# A nanobody against ribonuclease VapC

Our target is the bacterial ribonuclease VapC.

Target sequence: MTLFVDTTVWYAAADSADRSNARAREILSAGDRLVTTDHVLVECWTLLRARIHRAAAETFWDGLRGGIARIESVGVADLHAAWAIGRAFQHQDFPIVNRTSFAVMERLGVERVASFDNGFAIYRYGPRRARAFRVVR

Starting nanobody, numbered sequentially along the chain: QVQLVESGGGLVQAGGSLRLSCGASGTHLSFFNMGWYRQASGKQRELVASILGGLFENYADSVKGRFTISRDNAKNTVYLQMNSLKPEDTAVYYCKAQNQSTDEFDEYWGQGTQVTVSS

Co-folded model of the target and the binder:
């Protein structure tokens, strides 16, 4: 099955000191078809460089270049949808990468997400906003 | 056409070691998520070890500390070093290669190699 992977799971898997390292690696190795976005790539790379060092960020990028997951590009339509999500959920303060992830997941019809970020459990979409993602944590 | 061929299986006494190899033709494995799976008679196929793009190694709890997955890109081969073998490790071992760098579905399986661990 297809599984969208957000920054929190990528980061935890890449940082051996992260308390969720083992769980993140287990999730990624369960045999799902992995998808993420270029926005998630950049966010995770930036966090790894800042919190660990550049070599960790470069190793992560090399892994994604090697086909560990499908990298979906965030397009202009996704950015518009992400902007609209921010207006619809003003009280939730979703960061931009969360919102572009929500938009891309809706466009691709991906319902499952690996994330330790509660925002993915809170977000609602579809007709009358009745649909929720299936969060793997 | 991508083909995976496992080798290195056989009969070994408990406590012994084996090294499985998974060689590929028709592609370079350096960009693949690689996994070793096993299927004991009458059971479902289960993940034993994986190496995701060369970044993350993961092992089933039952084999941690005894098995090691590795990749030799120059030989286009993935290995499973199995130490301290137990009768419970008896199974057919399969190599899987998966690449998701594009929209194309690229998943390949080998035909398997039998490992039998006697007491």
């Amino acid at each position: 099955m297809t599984l969208f992977v957000d920054t929190t799971v990528w980061y935890a898997a890449a940082d051996s000191a992260d308390r969720s390292n083992a769980r993140a690696r287990e999730i990624l190795s369960a045999g799902d078809r992995l998808v993420t976005t270029d926005h998630v790539l950049v966010e995770c790379w930036t966090l790894l460089r800042a919190r660990i060092h550049r070599a960790a960020a470069e190793t992560f990028w090399d892994g994604l270049r090697g086909g560990i997951a499908r990298i979906e590009s965030v397009g202009v339509a996704d950015l518009h949808a992400a902007w609209a999500i921010g207006r619809a959920f003003q009280h939730q303060d979703f960061p931009i990468v969360n919102r572009t992830s929500f938009a891309v997941m809706e466009r691709l019809g991906v319902e499952r997400v690996a994330s330790f970020d509660n925002g993915f459990a809170i977000y609602r979409y579809g007709p009358r906003r009745a649909r929720a993602f299936r969060v793997v944590r | 056409q991508v083909q995976l061929v496992e080798s290195g299986g056989g009969l070994v006494q408990a406590g012994g070691s084996l090294r499985l190899s998974c060689g590929a033709s028709g592609t370079h494995l350096s960009f693949f998520n690689m996994g070793w799976y096993r299927q004991a008679s009458g059971k479902q196929r289960e993940l034993v070890a994986s190496i995701l793009g060369g970044l993350f190694e993961n092992y089933a709890d039952s084999v941690k500390g005894r098995f090691t997955i590795s990749r030799d890109n120059a030989k286009n081969t993935v290995y499973l070093q199995m130490n301290s073998l137990k009768p419970e490790d008896t199974a057919v071992y399969y190599c899987k290669a998966q690449n998701q760098s594009t929209d194309e579905f690229d998943e390949y399986w080998g035909q398997g190699t039998q490992v039998t661990v006697s007491s």

Every structure and every verdict on binding here comes from computation, not measurement.

## CDR2 and its neighbours

We begin with p.Phe56Gly in CDR2 and p.Asp103Arg in CDR3, and predicted affinity decreases. In the starting design, Phe56 rests against target Trp10, Ala13, Ala14, Leu28 and Ile68, while Asp103 forms a salt bridge with target Arg70. This candidate has no reliable pose, and either the missing ring or the reversed charge could be responsible.

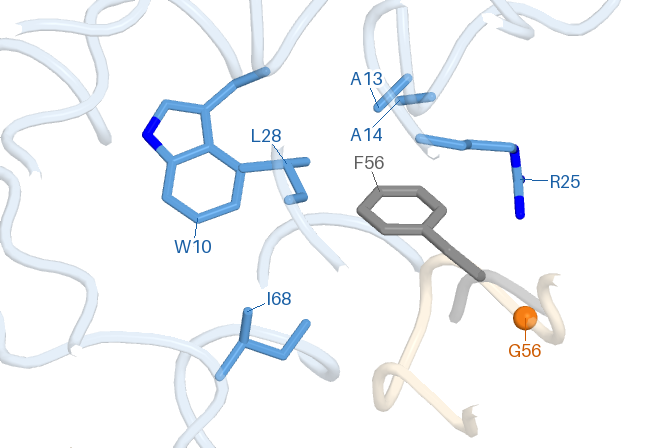
The p.Phe56Gly swap near target Trp10, Leu28 and Ile68, with the old side chain gray, the new orange and target residues blue. Dashes in these pictures mark polar contacts in a single prediction; only those that persist from model to model count as bonds in the text.

Also in CDR2, p.Leu52Pro is predicted to be deleterious. Leu52 lies against target Leu28 and Ile68, a natural hydrophobic match. Proline may shorten that reach or distort the loop, but its pose is too uncertain to tell.

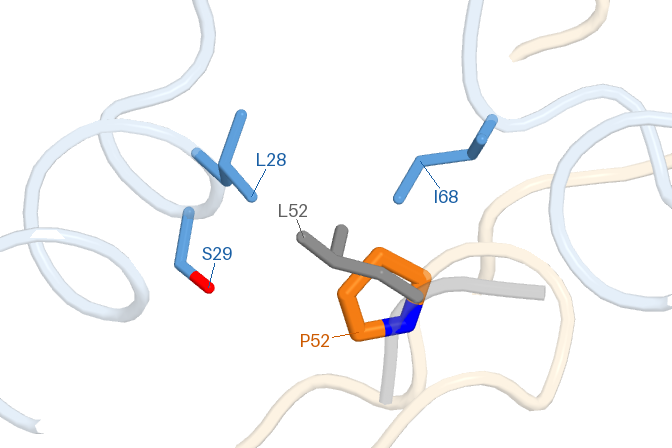
The p.Leu52Pro swap beside target Leu28, Ser29 and Ile68.

Two residues along, p.Gly54Tyr increases predicted affinity and becomes the current lead. Neither residue touches the target consistently, so there is no direct explanation. Elsewhere, binder Asn99 gains a hydrogen bond to the target's Gly66 backbone and some CDR2 packing is lost, suggesting the nanobody settles differently.

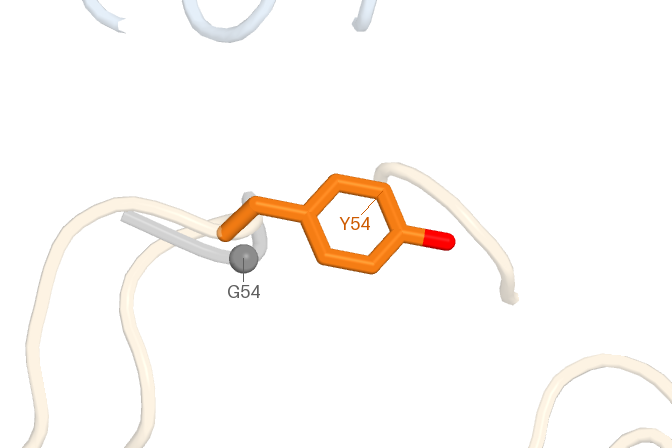
The p.Gly54Tyr swap, with no target residue close enough to draw.

In CDR3, p.Asn99Val with p.Ser101Ala weakens the modelled interaction. Valine's side chain cannot make Asn99's new hydrogen bond, and it only grazes target Gly66 and Gly67. Position 101 is marginal before and after, so I suspect the lost bond, though the pair cannot prove it.

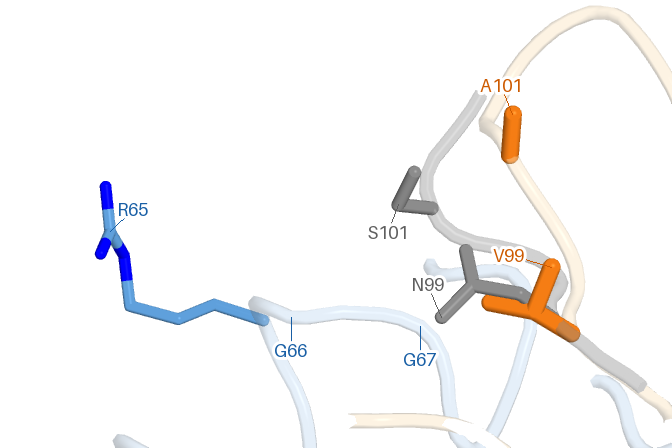
The p.Asn99Val and p.Ser101Ala swaps near target Arg65, Gly66 and Gly67.

Back in CDR2, p.Glu57Thr is predicted to be neutral, and we keep the current lead. Glu57 has no consistent partner and threonine merely brushes target Arg25, so little seems at stake.

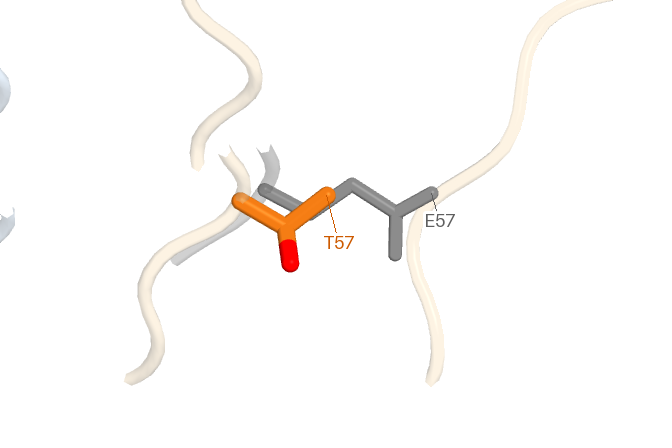
The p.Glu57Thr swap, with no target residue within drawing range.

Now take p.Phe56Gly alone: predicted affinity decreases sharply. In the current lead, the ring lies against target Ala13, Arg25 and Leu28, and without it no convincing pose emerges. I read Phe56 as a hydrophobic anchor.

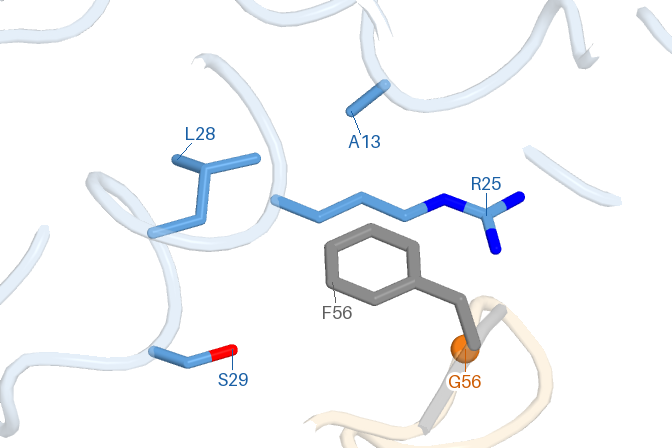
The p.Phe56Gly variant laid onto the earlier pose, near target Ala13, Arg25, Leu28 and Ser29.

## CDR1 and the flanking contacts

Pairing p.Asn33Ser in CDR1 with p.Phe105Asp in CDR3 gives a poorer predicted binder. Asn33 hydrogen-bonds to the target's Ile68 backbone, whereas serine bonds to target Gly66. Aspartate loses Phe105's packing against target Arg33 and, despite its charge, forms no salt bridge there. Either change could matter.

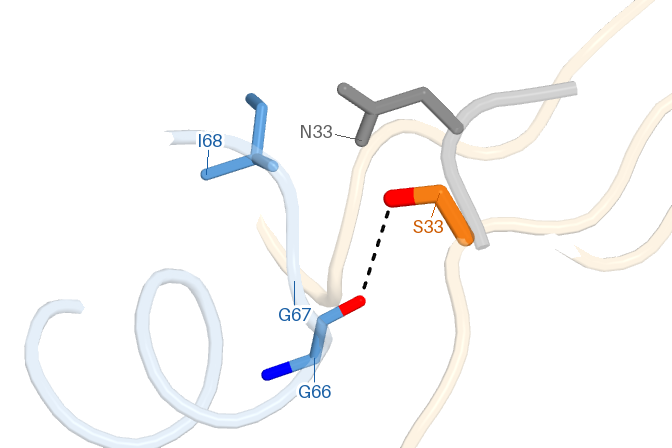
The p.Asn33Ser swap beside target Gly66, Gly67 and Ile68.

Next come p.Ser50Thr in CDR2 and p.Gln98Glu in CDR3, together predicted to be harmful. Threonine turns a glancing contact with target Ser29 into packing and a hydrogen bond. Glutamate, however, loses Gln98's bond to the target's Gly31 backbone, perhaps because it lacks an amide to donate one.

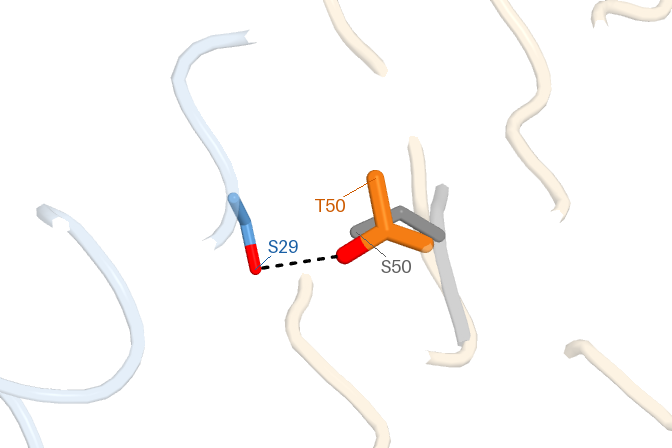
The p.Ser50Thr swap next to target Ser29.

With p.Phe31Tyr and p.Asn33Phe, both in CDR1, the modelled interaction gets stronger, and this candidate becomes the current lead. Phe31 touched target Gly66; tyrosine hydrogen-bonds to target Asp62 and extends across Gly63, Gly66, Gly67 and Ile68. Glycines leave room for a ring to lie close to the backbone. Phe33 trades the bond to target Ile68 for packing on target Ser29 and Gly31.

Notice that binder Tyr54 now also bonds to target Asp62, while binder Asn99 loses its hold. We cannot divide the credit between the swaps.

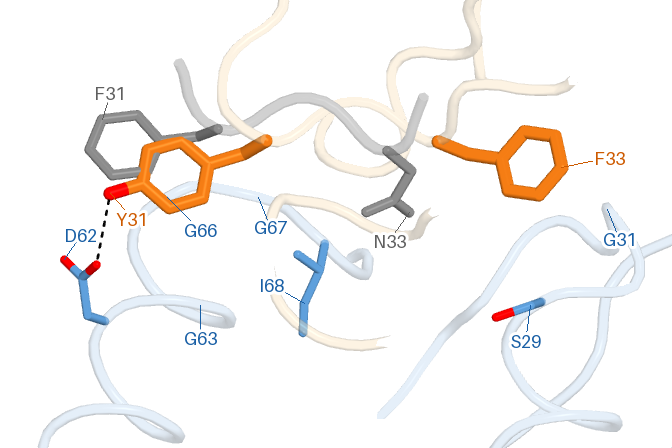
The p.Phe31Tyr and p.Asn33Phe swaps among target Ser29, Gly31, Asp62, Gly66 and Ile68.

In CDR3, p.Gln100Glu makes a much poorer predicted binder. Gln100 hydrogen-bonds to the target's Asp32 backbone and touches target Ile68. Glutamate gives these up for a salt bridge with target Arg33 and shifted backbone pairing, while binder Tyr31 loses some packing. The neutral amide apparently suits this site better than a charge.

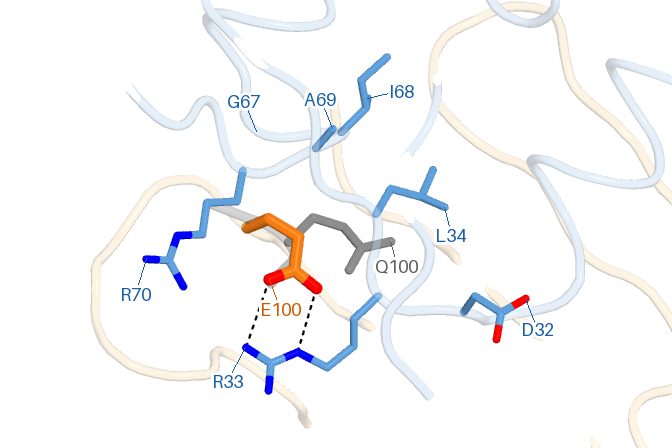
The p.Gln100Glu swap near target Asp32, Arg33, Ile68 and Arg70.

## CDR2 against the target's helices

Predicted affinity decreases when we combine p.Leu55Tyr and p.Glu57Tyr. Leu55 sits against target Thr59 and Ile68. Tyr55 loses Ile68 and bonds to target Arg25 and Asp62, while binder Tyr54 loses its own bond to Asp62. Position 57 stays peripheral, so competition for that aspartate is one possible explanation.

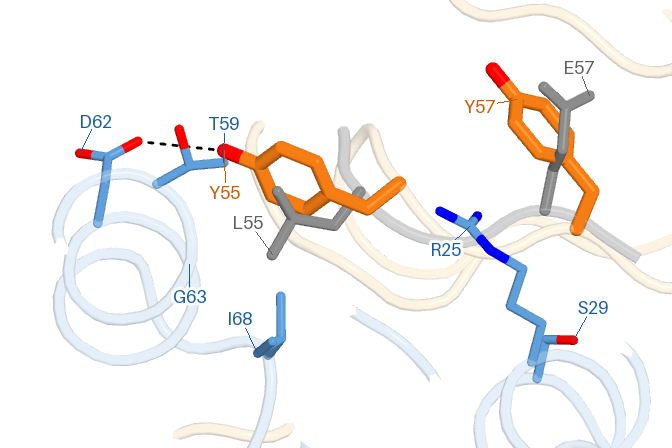
The p.Leu55Tyr and p.Glu57Tyr swaps near target Arg25, Thr59, Asp62 and Ile68.

The shorter acid of p.Glu57Asp leaves predicted affinity essentially unchanged, and the current lead stays. Aspartate forms a salt bridge with target Arg25, which glutamate only skims. Water may compete well for this pairing, leaving little net benefit.

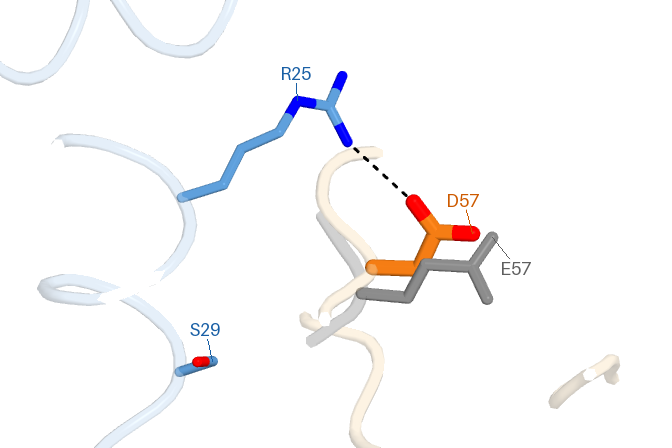
The p.Glu57Asp swap near target Arg25 and Ser29.

Together, p.Leu55Asp and CDR3's p.Phe105Tyr are predicted to be strongly deleterious. Asp55 abandons target Thr59 and Ile68 for a salt bridge with target Arg25. Tyr105 keeps its contact with target Arg33 and adds a bond to the target's Leu34 backbone. Again binder Tyr54 loses target Asp62, which makes me suspect position 55, although neither swap is isolated.

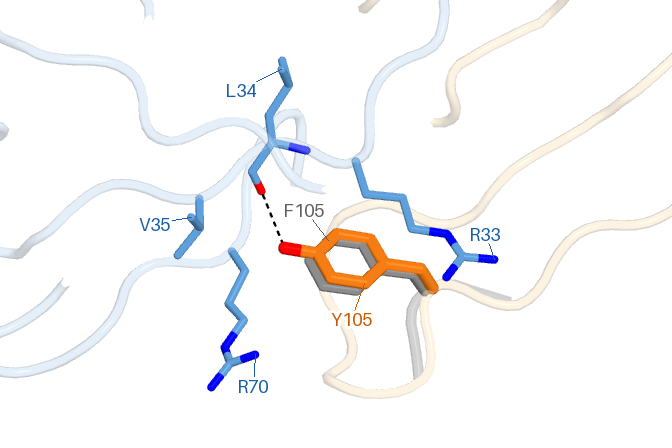
The p.Phe105Tyr swap beside target Arg33, Leu34, Val35 and Arg70.

What about the reversal, p.Tyr54Gly? The modelled interaction gets much weaker. Glycine cannot supply the hydrogen bond to target Asp62, and binder Leu52 loses target Leu34. A tyrosine that arrived without a partner now appears central.

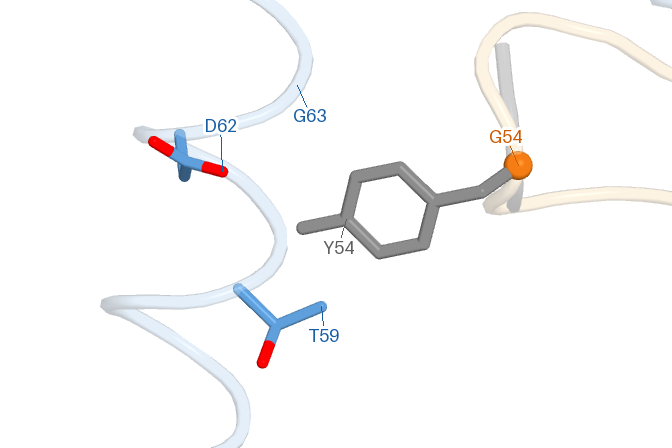
The p.Tyr54Gly swap near target Thr59, Asp62 and Gly63.

Next door, p.Gly53Phe is predicted to be very harmful. Gly53 scarcely meets target Ile68, whereas the ring packs against target Thr59, Gly63 and Ile68. But binder Tyr31 and Leu52 both lose contacts, so the added bulk probably crowds its neighbours.

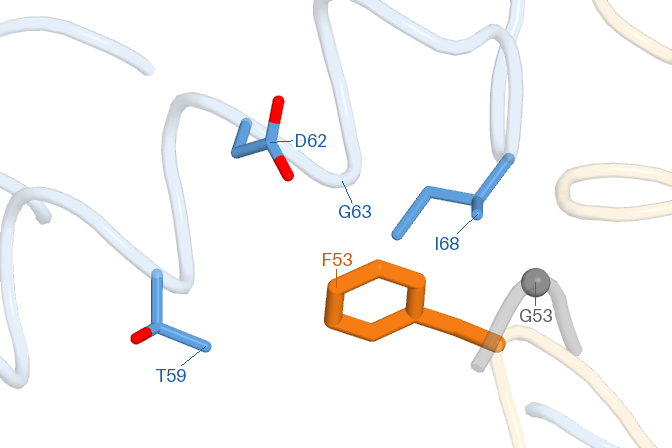
The p.Gly53Phe swap among target Thr59, Asp62, Gly63 and Ile68.

## CDR3 along the target's strands

The CDR3 pair p.Ser101Arg and p.Asp106Leu is predicted to be beneficial and becomes the current lead. Arginine touches target Gly67 just as serine does, and neither residue at 106 holds a contact, so these positions explain little directly. Nearby, binder Gln100 gains packing and a backbone-directed hydrogen bond at target Leu34, suggesting the loop seats better.

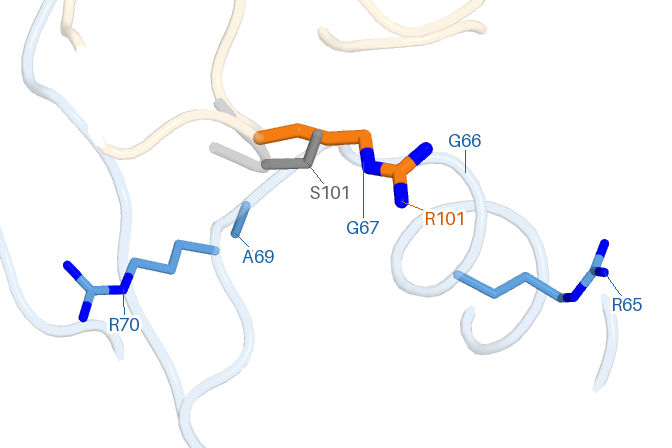
The p.Ser101Arg swap near target Arg65, Gly66, Gly67, Ala69 and Arg70.

With p.Lys96Glu and p.Phe105Gln, also in CDR3, predicted affinity decreases steeply. Lys96 only brushes target Gly31, while Phe105 lies against target Arg33; neither replacement keeps a contact. Binder Tyr31 also loses its bond to target Asp62. The missing ring, the reversed charge or both could unsettle the pose.

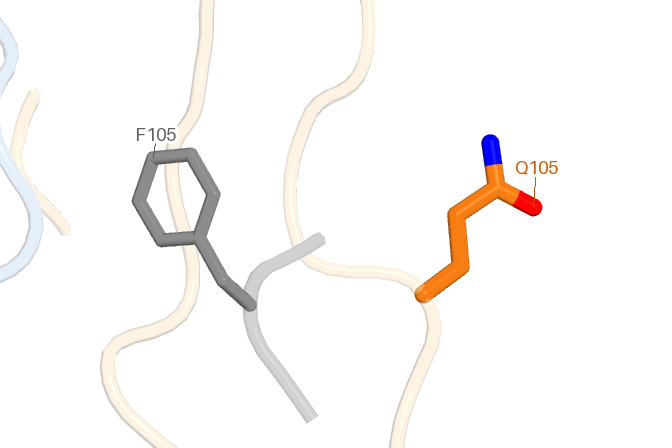
The p.Phe105Gln swap, with the old binder laid onto the new pose and no target residue close enough to draw.

Combining p.Tyr31Phe in CDR1 with p.Asp103Pro in CDR3 yields a far poorer predicted binder. Phe31 keeps the packing but has no hydroxyl for target Asp62. Proline touches target Arg70 but lacks a backbone NH, and the backbone bonds from binder positions 102 and 103 to target Arg33 disappear. Both losses are plausible causes.

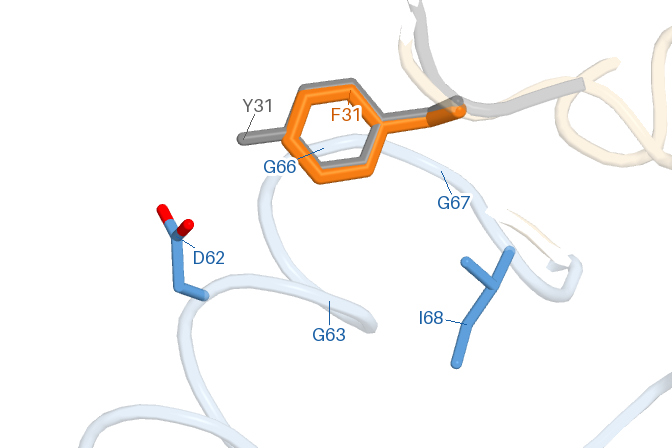
The p.Tyr31Phe swap beside target Asp62, Gly63, Gly66, Gly67 and Ile68.

## What this target wants

The best design carries p.Phe31Tyr, p.Asn33Phe, p.Gly54Tyr, p.Ser101Arg and p.Asp106Leu. Its interface is confidently modelled, and its predicted affinity is far above the starting design's.

Final sequence: QVQLVESGGGLVQAGGSLRLSCGASGTHLSYFFMGWYRQASGKQRELVASILGYLFENYADSVKGRFTISRDNAKNTVYLQMNSLKPEDTAVYYCKAQNQRTDEFLEYWGQGTQVTVSS

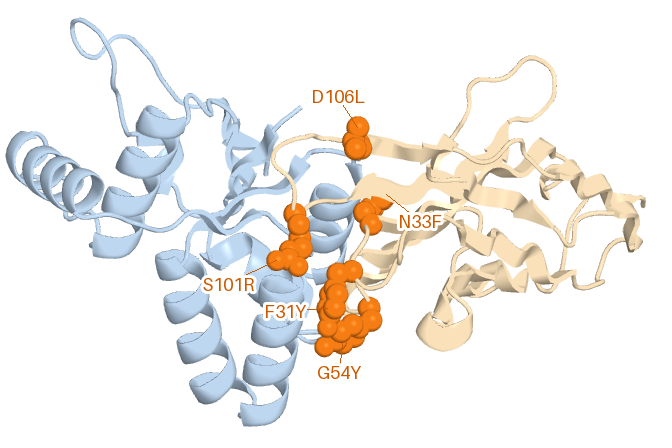
The final complex, with the target pale blue, the binder pale orange and the side chains that differ from the start as orange spheres.

The predictions favor a hydrophobic CDR2: Phe56 against the target patch around Trp10, Ala13 and Leu28, with leucines at 52 and 55 and room left by Gly53. They favor tyrosines at binder positions 31 and 54, both hydrogen-bonding to target Asp62.

In CDR3, they favor neutral amides at 98 and 100 for the target backbone around Gly31 to Leu34, a backbone free to bond at 102 and 103, and Phe105 against target Arg33. Binder Phe33, Arg101 and Leu106 belong to helpful pairs, but their individual worth is unknown. Position 57 tolerates threonine or aspartate.

The predictions argue against stripping the rings from 54 or 56, adding bulk at 53, or putting proline at 52. They also warn against chasing the target's arginines with acids: the new salt bridges from binder positions 55, 57 and 100 all come without a gain in predicted affinity.